Client: The target is a nucleotidyltransferase-like protein from Flavobacteriaceae.

Target sequence: MLFNNYKAAISILYHLLGANNFAITGSLADYKHLGEDVLINDIDVIIVHEEILERLNPYFKLNKNKEINYPSIPHIKRVYVYNILNIKIEIFLNEKFNEIEKCSFSGLSINFVNIIGRKKELLNFIDLSKKQKDMVRIVKYNKKLKRYNLKK

Starting nanobody: QVQLQESGGGLVQAGGSLRLSCAVSGSTPNILLMGWYRQAPGKQREFVASIFSDGYTDYRDSVKGRFTISRDNAKNTVYLQMNSLKPEDTAVYYCNAYQLRGRGYTYAELYWGQGTQVTVSS

In silico complex, binder last:
Amino acid sequence: MLFNNYKAAISILYHLLGANNFAITGSLADYKHLGEDVLINDIDVIIVHEEILERLNPYFKLNKNKEINYPSIPHIKRVYVYNILNIKIEIFLNEKFNEIEKCSFSGLSINFVNIIGRKKELLNFIDLSKKQKDMVRIVKYNKKLKRYNLKK
Amino acid sequence: QVQLQESGGGLVQAGGSLRLSCAVSGSTPNILLMGWYRQAPGKQREFVASIFSDGYTDYRDSVKGRFTISRDNAKNTVYLQMNSLKPEDTAVYYCNAYQLRGRGYTYAELYWGQGTQVTVSS
């Protein structure tokens, strides 16, 4: 079960960014697809129009804004980091939304990266982590990918 | 502690209008956003409209252009003006509020009102 701060942060993002302007990915999407035993630390979000982040600025400070140039994941352009209610919010600027579906969450209809999309993202991040020699991430992402592959 | 009380519900024919009110009382500093949700029998509660402390508003697509959320800071009250009502708008309408708490606003508390019935007859 998610803590109240996570639910509040997601609701804030929904209302500031707009229902159709973002999609939830990462461990929160895994929590939705794989079950409540998935650990959630950050909230990971995909956007395609960076100008919507201006709606966050009156309320929250941008902590990080970094251009991303990963040869194996060329569709990710930038990452933005906010802290909302003591939760790290990572916002990835992508070229487009792929493999998303609407899910009911706390009375809101929110876009999530679907199972097909999460498998693709995990494969891409495994490849990136191998290039970076980040063994912790390689093990973590492979473990998640195995869970998705066992799910029918 | 924040307390919310809805009023203004009732029975109205399709095409009609109603104005809901949400009176806010208690310890009210740092309310970031307030909103209206609705719940029809056998359905999950769904978002209708929200308003932020700076006046920024958001709406469910199906009510956009028909419903207007507004706030009167002097009366500490949030309103939902509902025009061109349809039978599918029939529900119990709830007001809510997110209050930021803690040093540096490290958490939020969510408050709900008791609800007010809106019934739209065809």

Consultant: Every structure here, and every gain, loss or lack of change, is computed rather than measured.

Client: Numbering sequentially along each chain, the first trial changes the binder's Tyr56 to His, Tyr98 to Arg and Tyr107 to Trp. What happens?

Consultant: Tyr56 in CDR2 rests against target Leu16 and Arg55, hydrogen-bonding to the latter. In CDR3, Tyr98 covers target Ala8 and hydrogen-bonds to Ser11, while Tyr107 grazes target Asn5 and Leu85. The combination is predicted to be deleterious, and yields no reliable complex. Arginine may suit that small helical patch poorly, but its effect is not isolated.

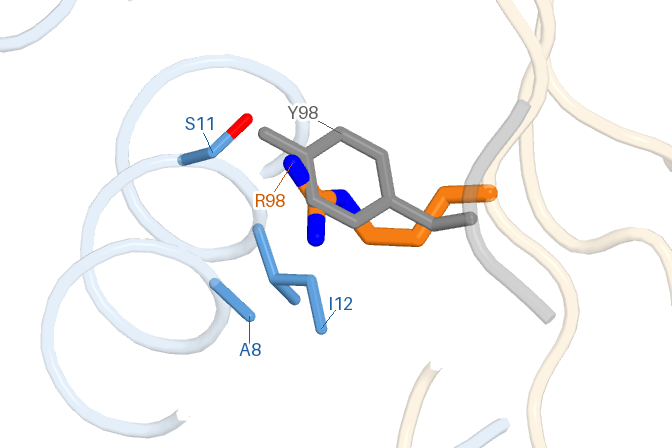
Tyr98 to Arg near target Ala8, Ser11 and Ile12, with the old side chain gray, the new one orange and target residues blue. Only one of the repeated predictions is pictured each time, with dashes for its possible hydrogen bonds; the text goes by what most predictions agree on, which may be fewer bonds.

Client: What about Glu109 to Asp in the binder's CDR3?

Consultant: Glu109 has no lasting contact with the target. The variant is expected to be a stronger binder and becomes the best design so far. The shorter aspartate makes no steady contact either, so the interface does not explain the gain.

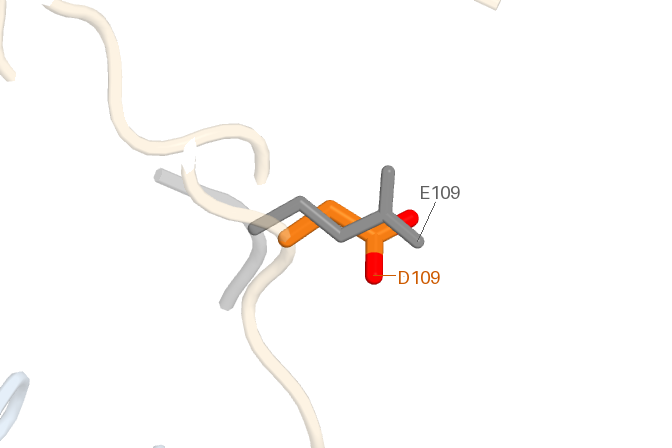
Glu109 to Asp, with no target residue close enough to draw.

Client: With Asp109 in place, what does Leu33 to Ile do?

Consultant: This CDR1 leucine only brushes target Ile12 and His15. The mutation is predicted to be strongly deleterious, leaving no dependable binding position. Branching nearer the backbone might disturb the loop in this particular design.

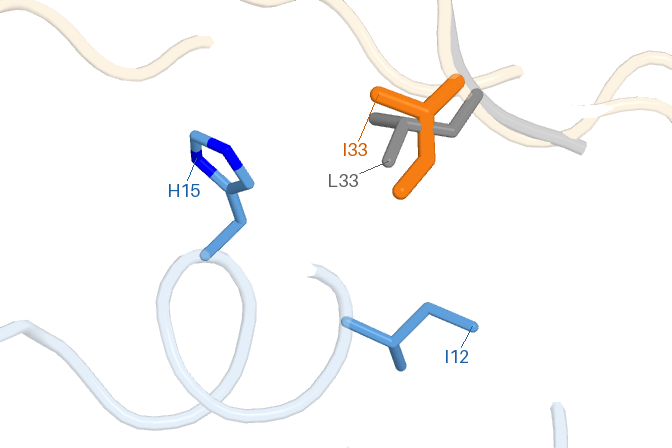
Leu33 to Ile beside target Ile12 and His15.

Client: And its neighbor, Met34 to Val?

Consultant: Met34 does not steadily touch the target. A much weaker binder is expected. Valine stays out of contact too, while binder Ala108 loses its backbone hydrogen bond to target Asn5, so any effect is probably indirect. Both CDR1 mutations are dropped.

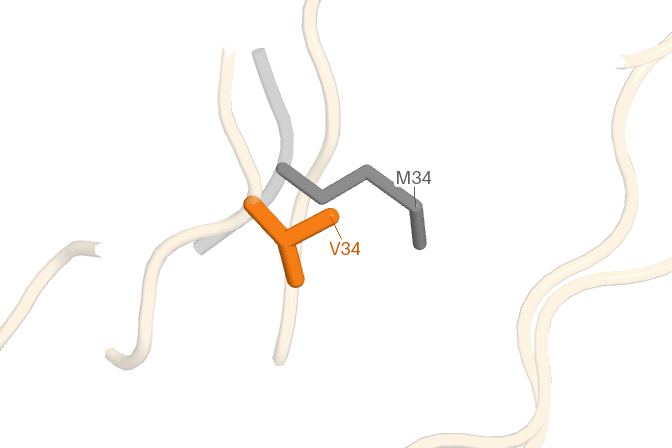
Met34 to Val, with no target residue within drawing range.

Client: How do Phe52 to Thr, Ser53 to Arg and Asp58 to Asn fare together in CDR2?

Consultant: Phe52 lies against the target's His15, Leu16 and Tyr59. Ser53 skims that tyrosine, and Asp58 touches and hydrogen-bonds to the histidine. The set is predicted to be highly beneficial, and all three join Asp109 in the best design so far.

Thr52 keeps only the Leu16 contact, Arg53 leans on Tyr59, and Asn58 hydrogen-bonds to the His15 backbone. Binder Leu32 reaches target Leu16, binder Leu100 meets target Phe60, and binder Tyr37 hydrogen-bonds to His15, although the bonds from binder Gln44 to target Ser104 and binder Ala108 to target Asn5 disappear. Removing a bulky ring may let the surfaces settle together, but this trial cannot divide the credit.

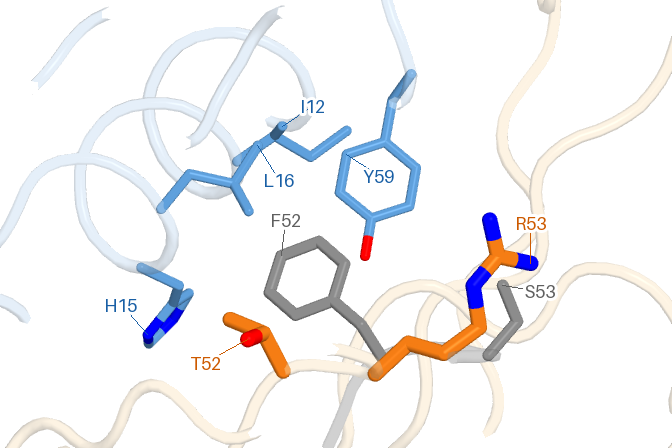
Phe52 to Thr and Ser53 to Arg near target Ile12, His15, Leu16 and Tyr59.

Client: From there, what about Ser50 to Gly, Tyr98 to Trp and Tyr105 to Gln?

Consultant: Ser50 in CDR2 nestles against target His15 and hydrogen-bonds to it. Tyr98 covers target Ala8 and Ser11, and Tyr105 in CDR3 meets target Tyr59. This variant is expected to be a far weaker binder.

The nanobody shifts. Gly50 hardly reaches His15, Trp98 retains only Ala8, and Gln105 grazes target Leu85. The contacts just gained by binder Leu32, Tyr37 and Leu100 vanish. Losing the serine hydroxyl could contribute, as could either aromatic replacement.

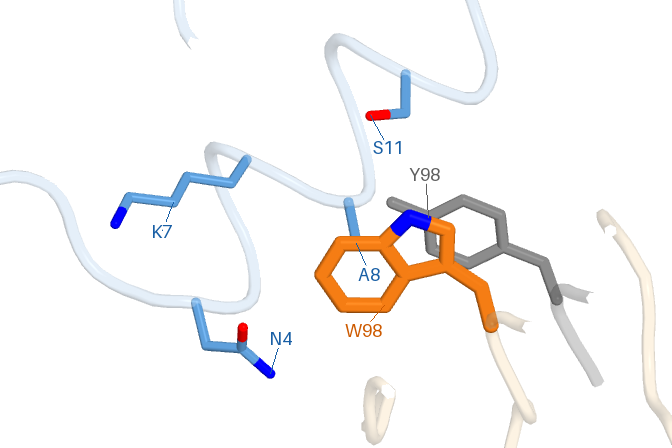
Tyr98 to Trp near target Asn4, Lys7, Ala8 and Ser11.

Client: Suppose Ser50 goes to Ala, Arg53 to Gln and Asp54 to Asn?

Consultant: Ser50 bonds to target His15, Arg53 leans on target Tyr59, and Asp54 hydrogen-bonds to that same ring's residue. These CDR2 mutations are predicted to be severely deleterious, and no trustworthy complex emerges. Alanine has no hydroxyl and the amides remove two charges, so both sites may be disturbed at once.

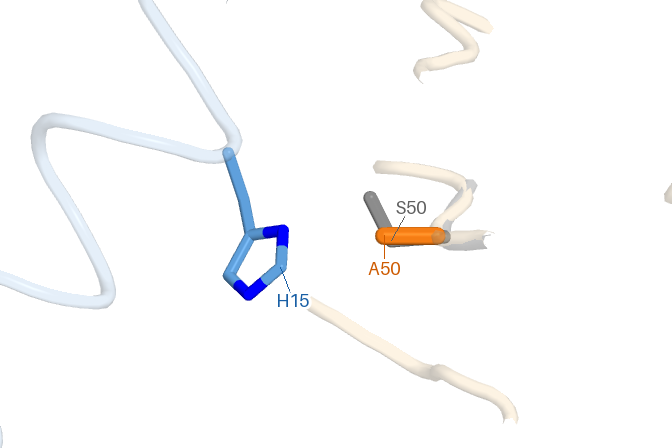
Ser50 to Ala beside target His15, with the variant laid onto the earlier design's pose.

Client: What of Ser50 to Tyr, Tyr56 to Gln and Ala108 to Val?

Consultant: Besides Ser50 at target His15, these involve Tyr56 against target Arg55 and CDR3's Ala108 against target Leu85. The expectation is a much weaker binder, whose placement is uncertain. Tyrosine may be too large for the serine's space, though the other mutations could also be responsible. None of these Ser50 variants is kept.

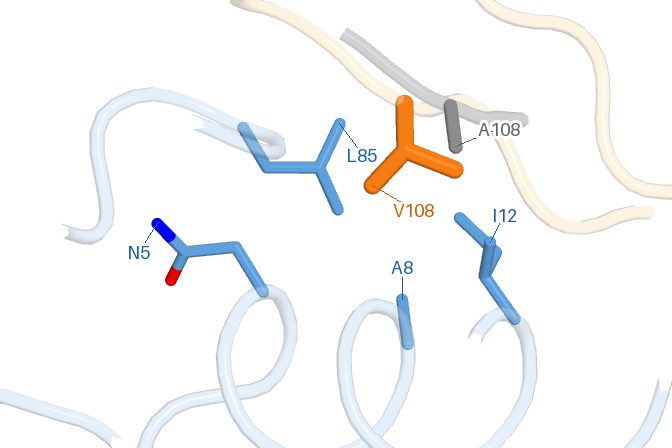
Ala108 to Val near target Asn5, Ala8, Ile12 and Leu85.

Client: How does Leu33 to Ile behave with the remodelled CDR2?

Consultant: Leu33 now sits against target His15. This time the mutation is predicted to be neutral, and is not adopted. Isoleucine touches both His15 and target Ile12, while binder Leu32 loses Ile12, possibly an even trade. Its effect seems to depend on the surrounding design.

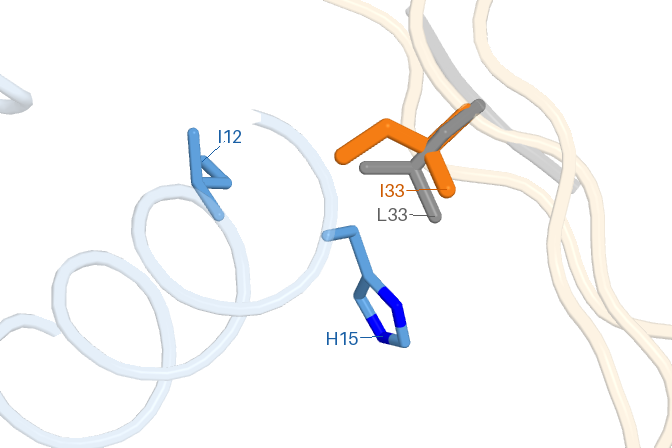
Leu33 to Ile next to target Ile12 and His15.

Client: And Thr52 to Ile, Tyr56 to His and Tyr98 to Phe?

Consultant: Thr52 contacts target Leu16, Tyr56 target Arg55, and Tyr98 target Ala8 and Ser11. Together they are predicted to be neutral, so the best design so far stands.

All those contacts survive. Ile52 adds target His15, which binder Asn58 also lies against, and Phe98 adds target Ile12, but binder Asp54 loses its hydrogen bond to target Tyr59. Rings at 56 and 98 apparently do the job without the tyrosine hydroxyls, at least in this combination.

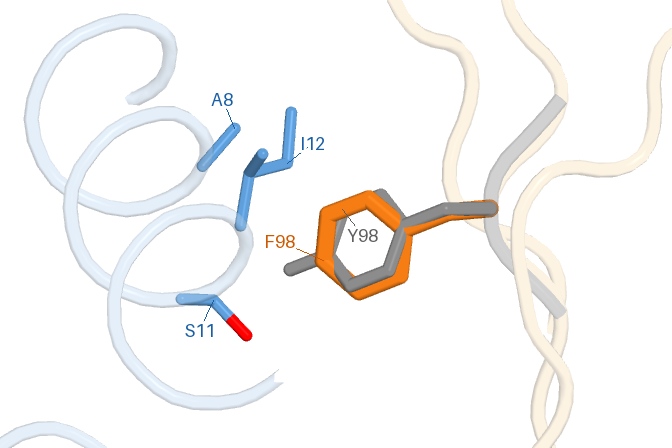
Tyr98 to Phe near target Ala8, Ser11 and Ile12.

Client: What does Tyr107 to Ser do?

Consultant: Tyr107 makes only glancing contact with target Leu85. Predicted binding is essentially unchanged, and the tyrosine stays. Serine grazes the same leucine, suggesting that the ring contributes little.

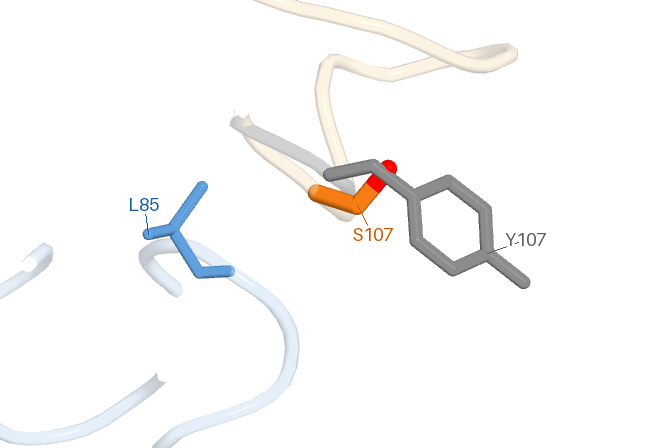
Tyr107 to Ser beside target Leu85.

Client: What about Met34 to Val in the present design?

Consultant: Met34 still has no steady partner on the target. Here the variant is expected to be a stronger binder, and Val34 is carried into the best design so far. Valine makes no lasting contact, so the contacts cannot explain the reversal. It may support the remodelled loops better than it did the earlier ones.

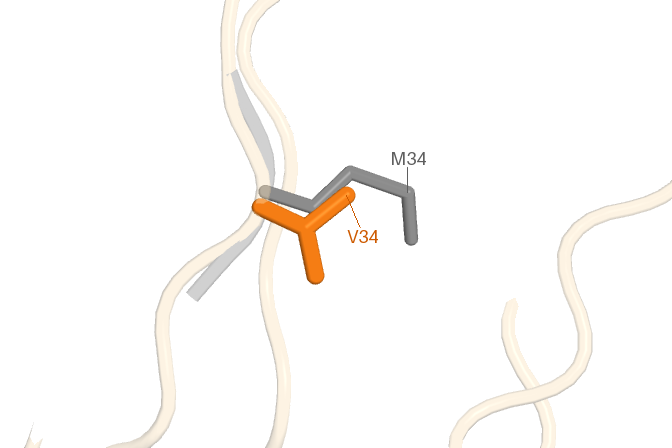
Met34 to Val, with no target residue near enough to show.

Client: What if Arg53 alone returns to Ser?

Consultant: Arg53 lies along target Tyr59. The reversion is predicted to be deleterious and is discarded. Serine hydrogen-bonds to Tyr59 and binder Tyr56 gains target Leu16, but binder Leu32 leaves Leu16 and binder Asp54 no longer rests against Tyr59. Arginine's long chain and flat, charged tip probably suit the aromatic ring better than a small hydroxyl does.

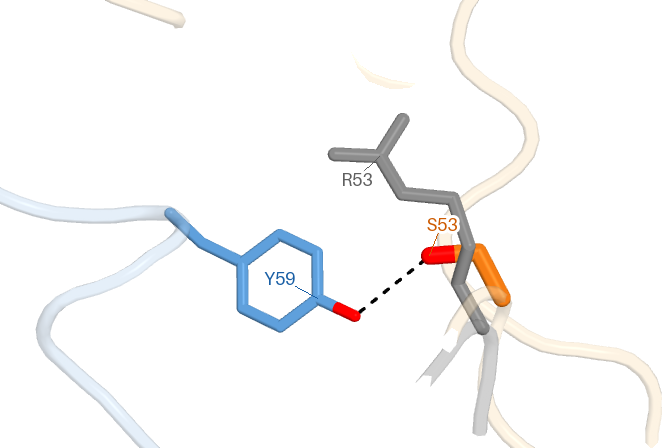
Arg53 to Ser beside target Tyr59.

Client: How about Tyr56 to Leu, Tyr98 to Ser and Leu100 to Lys?

Consultant: Tyr56 meets target Arg55, Tyr98 covers target Ala8 and Ser11, and Leu100 in CDR3 sits against target Tyr59 and Phe60. A far weaker binder is expected, with no convincing docked arrangement. Removing two rings while putting a charge in place of a hydrophobic contact plausibly costs too much, though the individual shares are unknown.

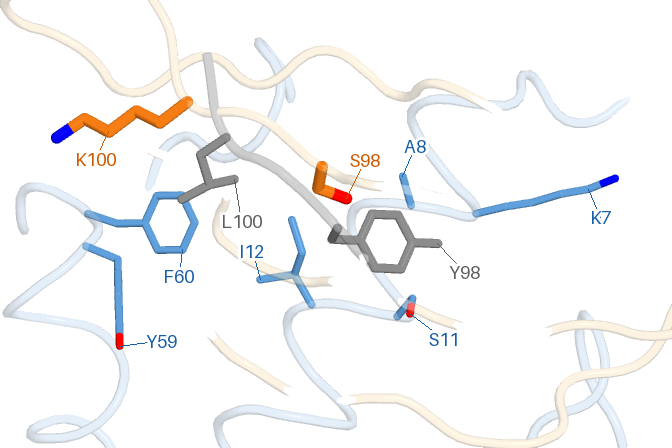
Tyr98 to Ser and Leu100 to Lys near target Lys7, Ala8, Ser11, Ile12, Tyr59 and Phe60.

Client: And Thr106 to Ala?

Consultant: This CDR3 threonine touches target Asn86. The mutation is predicted to be neutral and is not retained. Alanine only brushes target Leu85 and Asn86, and binder Asp54 loosens against target Tyr59. The threonine contact appears dispensable.

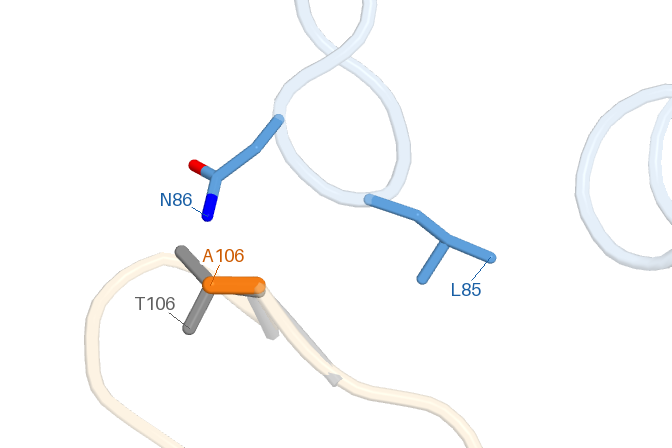
Thr106 to Ala near target Leu85 and Asn86.

Client: What follows from Pro29 to Ser, Thr52 to Phe and Arg53 to Ser?

Consultant: Pro29 in CDR1 has no steady target contact, whereas Thr52 touches target Leu16 and Arg53 target Tyr59. The trio is predicted to be strongly deleterious.

Ser29 remains out of contact, Phe52 meets target His15 and Leu16, and Ser53 scarcely reaches Tyr59. Binder Asp54 gains a salt bridge to target Arg55, and binder Asn58 settles against His15. However, binder Leu32 leaves Leu16, and binder Asp54 and Leu100 no longer lie against Tyr59. The drop exceeds that for Ser53 alone, hinting that phenylalanine's bulk or the lost proline adds a cost.

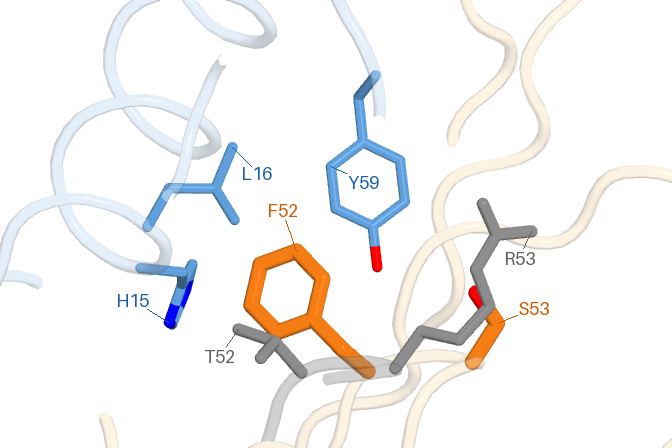
Thr52 to Phe and Arg53 to Ser near target His15, Leu16 and Tyr59.

Client: And Arg53 to Phe, Tyr56 to Gly and Tyr98 to Arg?

Consultant: These residues contact the target's Tyr59, its Arg55, and its Ala8 and Ser11, respectively. The variant is expected to be a much weaker binder, and cannot be placed reliably. Glycine removes a side chain altogether, and Arg98 might clash in charge with nearby target Lys7, but no single cause is established.

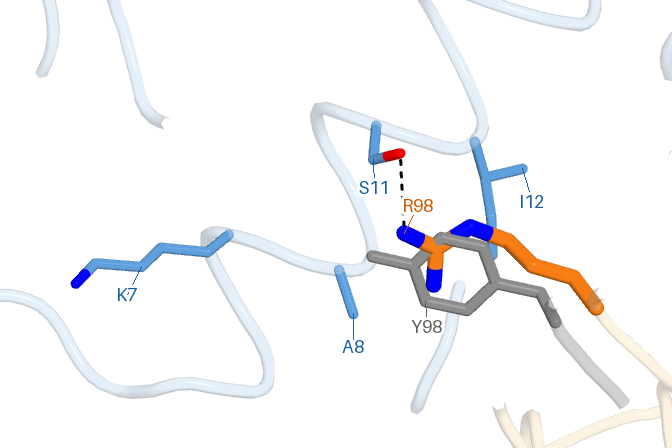
Tyr98 to Arg near target Lys7, Ala8, Ser11 and Ile12.

Client: Which design is best overall?

Consultant: The one combining Met34 to Val, Phe52 to Thr, Ser53 to Arg, Asp58 to Asn and Glu109 to Asp. It is expected to be a far stronger binder than the starting nanobody, with a confidently modelled interface.

Final sequence: QVQLQESGGGLVQAGGSLRLSCAVSGSTPNILLVGWYRQAPGKQREFVASITRDGYTNYRDSVKGRFTISRDNAKNTVYLQMNSLKPEDTAVYYCNAYQLRGRGYTYADLYWGQGTQVTVSS

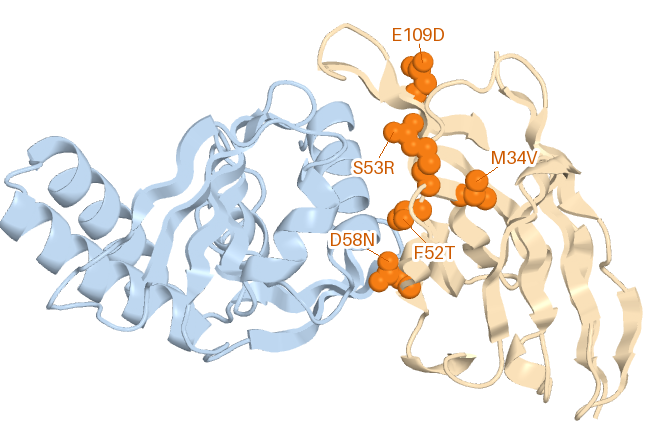
The final complex, with the target pale blue, the binder pale orange and side chains that differ from the start as orange spheres.

Client: So what does this target want from a binder?

Consultant: The predictions favor surrounding target His15 with hydrogen bonds from binder Tyr37, Ser50 and Asn58, the last reaching the target backbone there and at Ala19. Framework Phe47 covers target Tyr14, His15 and Leu108 and forms a backbone hydrogen bond with target Gly107, though it is never varied.

Around target Tyr59, they favor binder Arg53, supported by Asp54 and Tyr105. Binder Leu32 and Leu100 extend hydrophobic cover to target Ile12, Leu16 and Phe60. Threonine or isoleucine fits binder position 52, tyrosine or histidine 56, and tyrosine or phenylalanine 98. Positions 106 and 107 tolerate smaller residues, while Val34 and Asp109 are predicted to help without steady contact, valine only after the CDR2 changes.

The predictions argue against serine at 53. They also disfavor replacing Ser50, removing the rings at 56 and 98, or putting lysine at 100, although those warnings rest on combined mutations.